# A nanobody at the aromatic patch of a DUF4325 protein

Near the start of the target's chain, a phenylalanine sits on a short helix, within reach of two different loops of the nanobody modelled against it. It belongs to a DUF4325 domain-containing protein from Pseudomonadota, where it forms a nonpolar patch together with other aromatic rings, isoleucines and prolines. The structures described here were computed, as was every verdict on whether an edit helped binding, hurt it or left it alone; nothing was measured.

Target sequence: MKSLIEINISKQFSREPAGRFPTDGPFCGEIFRKEFLIPALAQGERVVVILDGTEGYGSSFLDESFGGLVRNEGFNSEELHRRITIVSQEDESLSEEVWDYVDTAKPRAK

Starting nanobody: QVQLQESGGGLVQPGGSLRLSCAASGTDFPLFGMGWYRQAPGKERELVASIIASFLTNYAESVEGRFTISRDNVKNTLYLQMNSLKPEDTAMYYCRDEPSDSWGQGTQVTVSS

Folding the sequences together gives this model.
Amino acid sequence: MKSLIEINISKQFSREPAGRFPTDGPFCGEIFRKEFLIPALAQGERVVVILDGTEGYGSSFLDESFGGLVRNEGFNSEELHRRITIVSQEDESLSEEVWDYVDTAKPRAK
Amino acid sequence: QVQLQESGGGLVQPGGSLRLSCAASGTDFPLFGMGWYRQAPGKERELVASIIASFLTNYAESVEGRFTISRDNVKNTLYLQMNSLKPEDTAMYYCRDEPSDSWGQGTQVTVSS
């Protein structure tokens, strides 16, 4: 297991992330969560997610990407705060928005 | 930095087959969106095939039904299976990591009798 894994959304996923589910398009939050966040959390003790360099973020993308970790993937907010760092120098409010989604999310029944 | 290296090109007769490979290194993840492009002498580089999220494939009309893009996430390698090759498929073939706009150096495919 690596000590630190870095994800750069604009360089590795999309410059125009958008939407919640694959029916919204391939650059959606569910796909980002499953293809990047889950593997990174499985392989690294700490994960840095860089939000800078995109055309922006919608609430659906951020909520499904990060809130979905709690709702669908079995993580809790305390663990995610300890393991994930959000870097958003272009718009610092995005980090606050991400943590709001994580902190208010509730596990879903399967 | 993502680094890409193509291989598998060569000289083949019309109707023949080739399999191109593109090995990726310098990343902790399988590359999310990748494509094959080609450029014939005196022509513009054009998209041949792309794959996004391991399943969303697109093909240029001129190669649909003859070429198949695929990937191996364990080896972090992109493939292009080229069947029923025609002289107009002659070109330098490049792989690209779409999000980072990183390119390989290319592999030559020549289809000639």
């Amino acid at each position: 297991m690596k000590s630190l894994i870095e994800i750069n959304i604009s360089k590795q996923f999309s410059r125009e992330p958008a939407g919640r589910f694959p029916t919204d398009g391939p650059f959606c939050g569910e796909i980002f969560r499953k293809e990047f966040l889950i593997p990174a959390l499985a392989q690294g003790e700490r994960v840095v997610v860089i939000l800078d360099g995109t055309e922006g973020y919608g609430s659906s993308f951020l909520d499904e990407s990060f809130g979905g970790l709690v709702r669908n993937e079995g993580f809790n907010s305390e663990e995610l705060h300890r393991r994930i760092t959000i870097v958003s120098q272009e718009d610092e409010s995005l980090s606050e928005e991400v943590w709001d989604y994580v902190d208010t999310a509730k596990p879903r029944a399967k | 930095q993502v680094q890409l290296q193509e291989s598998g090109g060569g000289l083949v007769q019309p109707g023949g087959s080739l399999r191109l490979s593109c090995a990726a290194s310098g990343t902790d993840f399988p590359l999310f969106g990748m494509g094959w492009y080609r450029q014939a002498p005196g022509k513009e580089r054009e998209l041949v095939a792309s794959i996004i999220a391991s399943f969303l494939t697109n093909y240029a009309e001129s190669v649909e039904g003859r070429f198949t893009i695929s990937r191996d996430n364990v080896k972090n390698t992109l493939y292009l299976q080229m069947n029923s090759l025609k002289p107009e498929d002659t070109a330098m073939y490049y792989c690209r990591d779409e999000p980072s706009d990183s390119w390989g150096q290319g592999t030559q495919v020549t289809v000639s009798s």

Residues are numbered sequentially along each chain, without an antibody numbering scheme.

In the starting model, the nanobody's CDR1 loop placed F32 against target F13 (the helical phenylalanine), F27, I31 and F36. From the same loop, F29 lay on target I5, I7 and A40, and D28 formed a salt bridge with target K2. In CDR2, I52 rested on target P26 and F27, and L56 on P26. In CDR3, P99 met target Q12 and F13 and made a backbone hydrogen bond to target R15, while S100 paired backbone to backbone with target K11.

Each variant was made from the best design so far and compared with it. Edits always refer to nanobody residues.

## CDR1 beside the target's first strand

F29L improved predicted binding. The phenylalanine had lain against target I5 and I7, on a strand, and A40, on a helix. Leucine kept I7 and A40, let go of I5 and picked up P39, while the nanobody's D28 gained packing against target K2. A smaller, branched side chain may settle between strand and helix more comfortably than a flat ring, while staying just as suited to nonpolar neighbors. This variant became the best design so far.

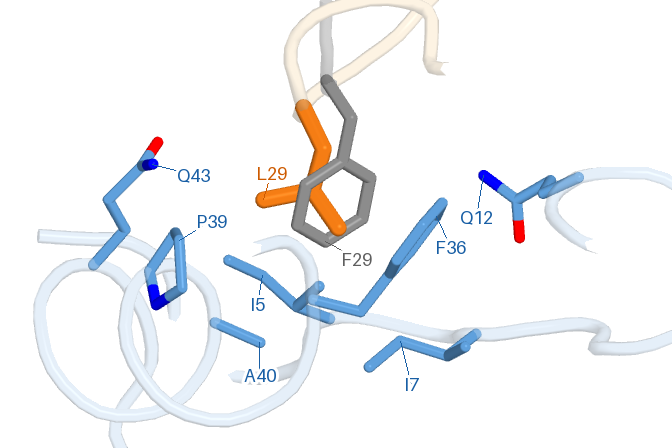
F29L near target I5, I7, P39 and A40, with the old side chain in gray, the new one in orange and target residues in blue. Only one of the repeated predictions is pictured each time, with dashes for its possible hydrogen bonds; the description keeps to bonds found in a majority of the models.

D28T reduced predicted binding. Aspartate had both leaned against target K2 and formed a salt bridge with it. Threonine still touched the lysine but had no negative charge to offer, so the lost charge pairing is the likely cost. D28 stayed.

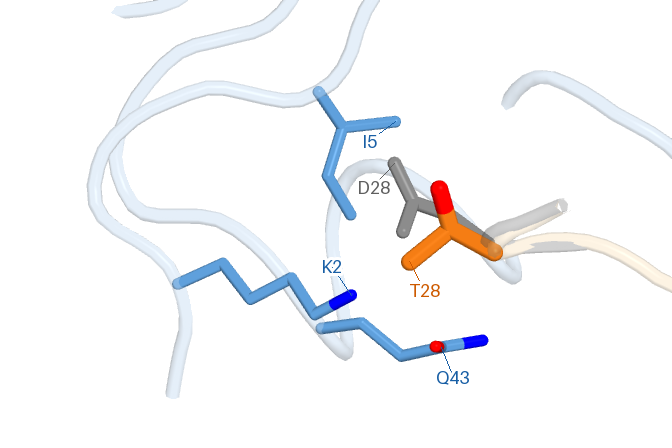
D28T with target K2, I5 and Q43.

With L29K, predicted binding was greatly reduced. Leucine had been nestled among target I7, P39 and A40, whereas the lysine variant could not be placed on the target with confidence. Those side chains offer no partner for a positive charge, and stripping water from lysine to put it there would probably be expensive.

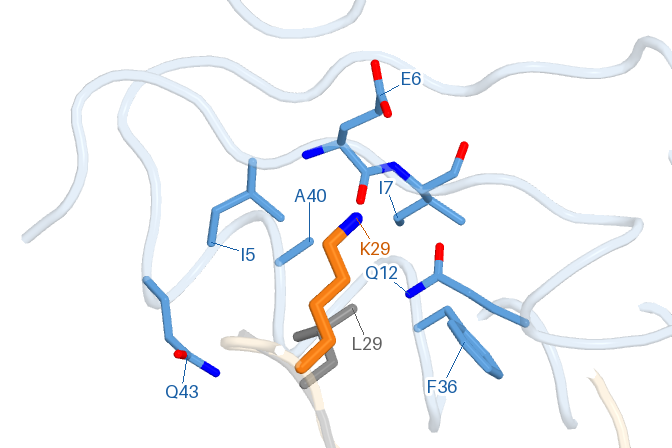
L29K laid onto the earlier design's pose, near target I5, I7, F36 and A40.

## The aromatic patch and the loops around it

F32P sharply reduced predicted binding. In the best design so far, this CDR1 phenylalanine lay against target F13, F27, I31, E35 and F36, and with proline no reliable complex emerged. Proline is too short to span that space and also restricts the backbone, so both lost packing and a distorted loop may have contributed.

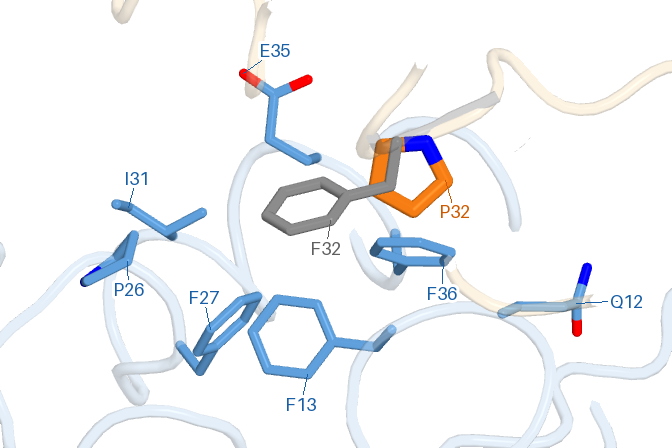
F32P superimposed on the earlier design's pose, among target F13, F27, I31, E35 and F36.

Predicted binding also fell steeply with P99Q. The CDR3 proline had rested on target Q12 and F13, and the glutamine variant had no dependable binding position. A proline ring stacks well against aromatic side chains and holds its own loop in shape. A flexible, polar glutamine would be expected to do both jobs less well.

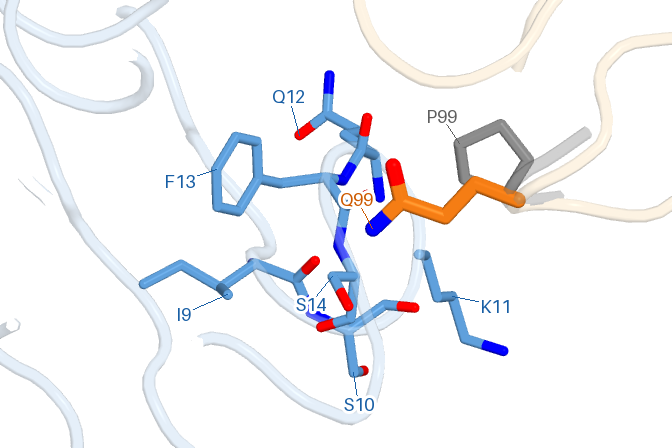
P99Q laid onto the earlier design's pose, beside target K11, Q12 and F13.

F55L, in CDR2, greatly reduced predicted binding. The phenylalanine had only grazed target I31, yet with leucine the model no longer settled on a convincing arrangement. So light a contact does not explain so large a loss. The ring might support the nanobody's own loops, but that is a guess.

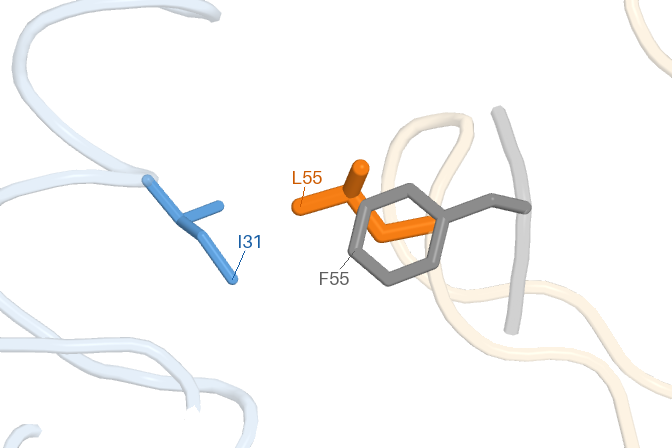
F55L next to target I31.

S100D left predicted binding much reduced. The CDR3 serine had been linked to target K11 by a hydrogen bond between their backbones, and the aspartate variant yielded no trustworthy complex. An acid beside a lysine can look attractive, but the existing bond depended on main-chain geometry, which aspartate may have disturbed. The contacts alone do not settle the cause.

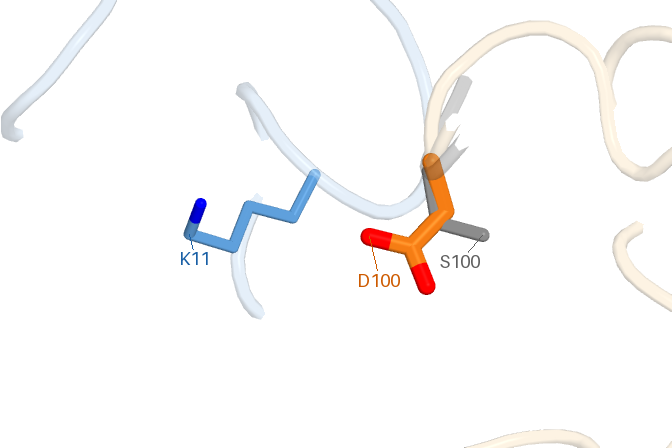
S100D placed on the earlier design's pose, beside target K11.

## CDR1 against the nonpolar surface

For L29Q, the reduction in predicted binding was large. Where leucine had met target I7, P39 and A40, glutamine left the nanobody's placement uncertain. Glutamine is uncharged and close to leucine in size, so together with the lysine result this suggests that polarity itself is unwelcome here.

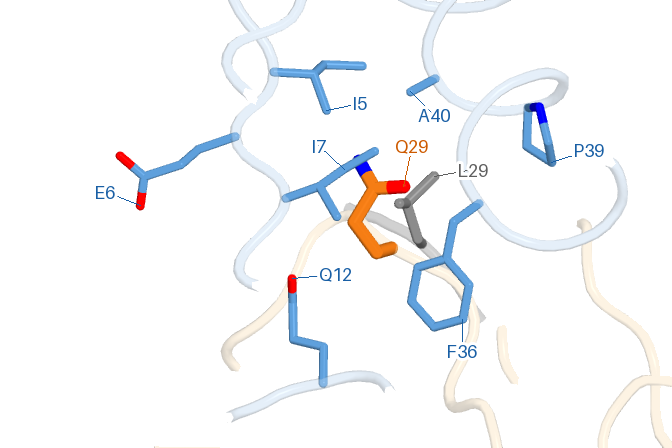
L29Q near target I7, F36, P39 and A40.

F32W cut predicted binding heavily. Tryptophan kept an aromatic side chain at the position facing target F13, F27, I31, E35 and F36, but no credible pose resulted. Its double ring may be too bulky for a space that phenylalanine already fills, and its ring NH may find little to bond with.

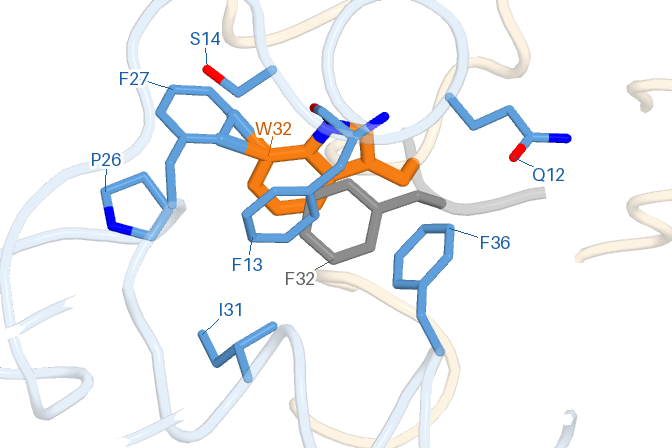
F32W among target F13, F27, I31 and F36.

## CDR2 and the target's prolines

L56W improved predicted binding. Leucine had reached only target P26, while tryptophan kept that contact and extended to P22 and I31. Elsewhere, the nanobody's L29 gained a contact with target F36. Broad aromatic faces pair well with proline rings, and the gain plausibly came from covering nonpolar surface that leucine had left open. The best design so far now carried F29L+L56W.

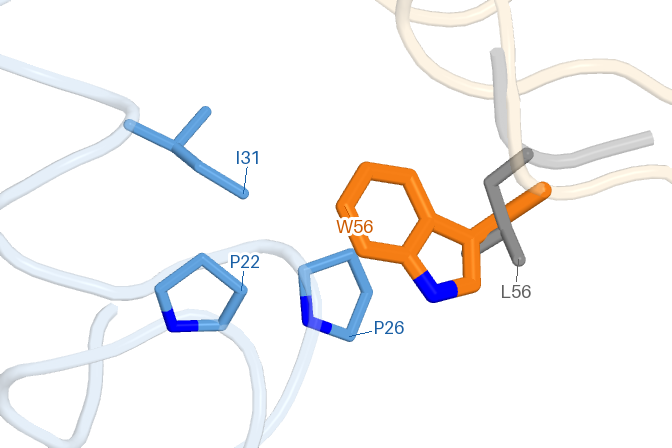
L56W with target P22, P26 and I31.

## CDR1 and CDR3 around the phenylalanines

On that background, F32L greatly reduced predicted binding. Phenylalanine still occupied the space lined by target F13, F27, I31, E35 and F36, and the leucine variant could not be positioned reliably. The same swap had helped at position 29, but here the neighbors were richer in aromatic rings. Being nonpolar was apparently not enough without the reach and flat face of phenylalanine.

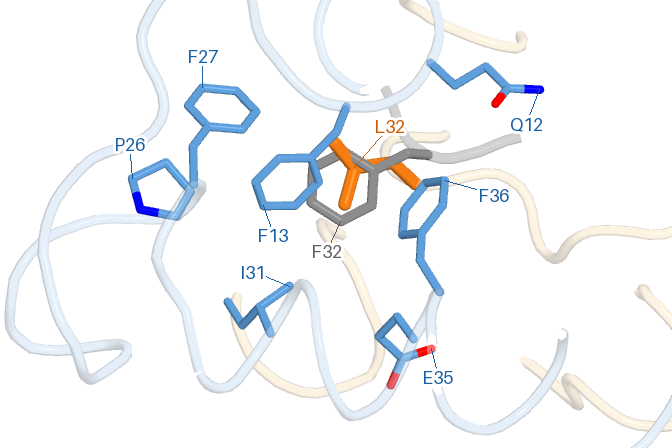
F32L surrounded by target F13, F27, I31, E35 and F36.

Predicted binding dropped far with L29P. Leucine by now touched target I7, F36, P39 and A40, and proline gave no well-defined complex. Polarity cannot be the explanation for this one. More likely, proline fell short of those residues or forced CDR1 into an unsuitable bend.

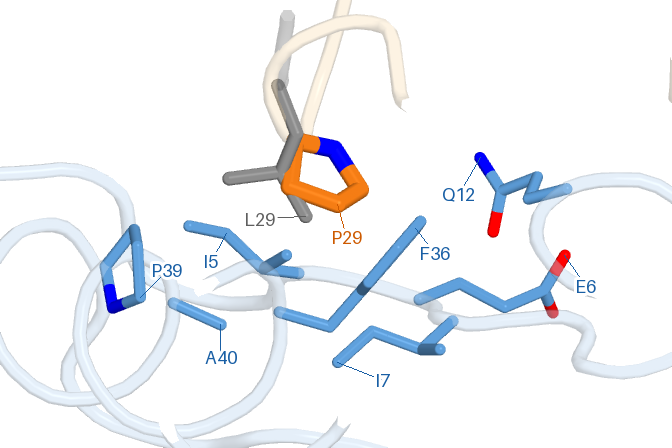
L29P near target I7, F36, P39 and A40.

P99E brought a large reduction in predicted binding. Proline had been lying against target K11, Q12 and F13, and with glutamate the binding mode became unclear. Any attraction to the lysine seems not to have made up for losing a compact, rigid ring next to F13.

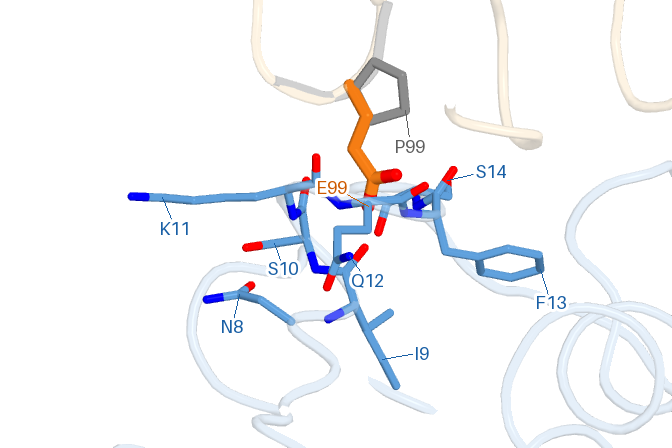
P99E laid onto the earlier design's pose, beside target K11, Q12 and F13.

F32W, tried again with W56 in place, once more reduced predicted binding severely. The phenylalanine's contacts with target F13, F27, I31, E35 and F36 gave way to a complex that could not be modelled with confidence. The wider footing in CDR2 did not rescue the edit, which fits the idea of a local limit on size or shape.

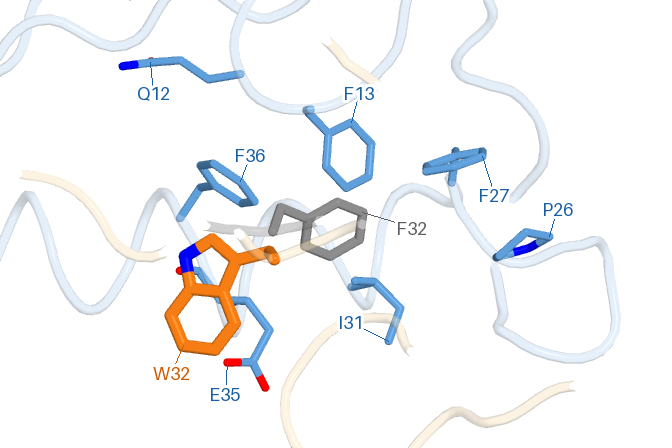
F32W in the W56 background, among target F13, F27, I31, E35 and F36.

## Near the target's glutamine

T27V left predicted binding essentially unchanged. This CDR1 threonine had only brushed target Q12, and valine made no consistent contact with the target. The two side chains are nearly the same shape, and trading a hydroxyl for a methyl at the fringe of the interface probably mattered little. T27 was retained.

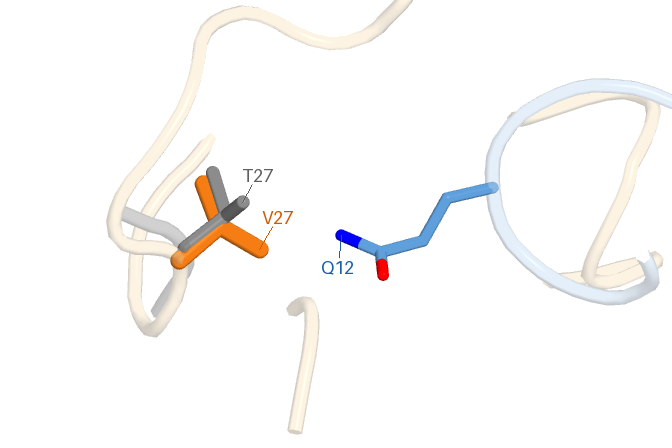
T27V beside target Q12.

With P99Y, predicted binding was strongly reduced. Proline's contacts with target K11, Q12 and F13 were replaced by no convincing pose at all. Tyrosine could in principle stack on F13, but it is much larger and leaves the backbone freer. Since an amide, an acid and an aromatic ring all fared badly here, proline's compactness or rigidity seems the likeliest requirement.

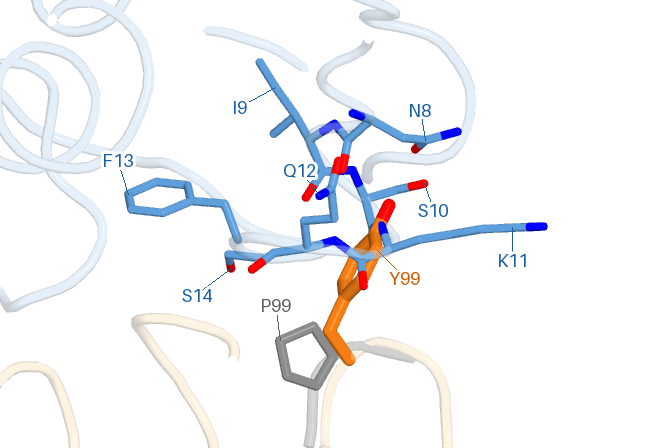
P99Y laid onto the earlier design's pose, beside target K11, Q12 and F13.

## What the target asks of a binder

The best design overall was F29L+L56W. Its predicted binding was greatly improved over the starting nanobody's, though the modelled interface was only moderately confident.

Final nanobody: QVQLQESGGGLVQPGGSLRLSCAASGTDLPLFGMGWYRQAPGKERELVASIIASFWTNYAESVEGRFTISRDNVKNTLYLQMNSLKPEDTAMYYCRDEPSDSWGQGTQVTVSS

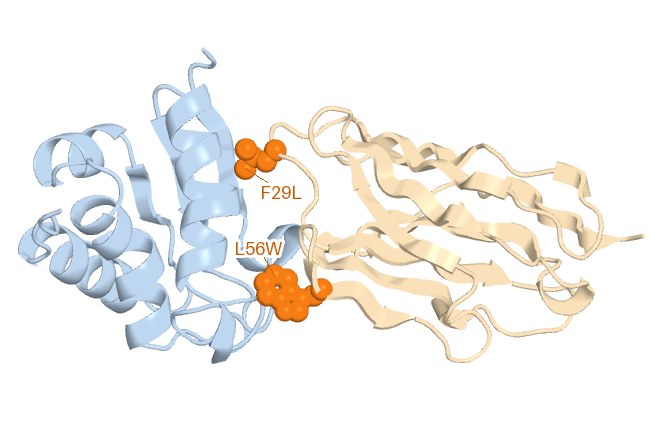
The final complex, with the target in pale blue, the nanobody in pale orange and the side chains that differ from the start as orange spheres.

The predictions favor a largely nonpolar interface with side chains sized to each spot. At its center, nanobody position 32 wants phenylalanine against target F13, F27, I31, E35 and F36. Position 29 prefers leucine against target I7, F36, P39 and A40, while position 56 has room for tryptophan across target P22, P26 and I31. The nanobody's I52 also packs on target P26 and F27, but was never varied.

Around these, the models favor an aspartate at 28 to pair with target K2, a proline at 99 against target K11, Q12 and F13, and keeping S100 with its backbone bond to K11. F55 is worth keeping despite its faint contact, whereas position 27 tolerated valine.

They argue against polar residues or proline at 29, smaller or larger side chains at 32, and giving up the proline at 99. Adding an acid near target K11 was predicted to hurt at both positions tried, so a nearby lysine is not reason enough to place one.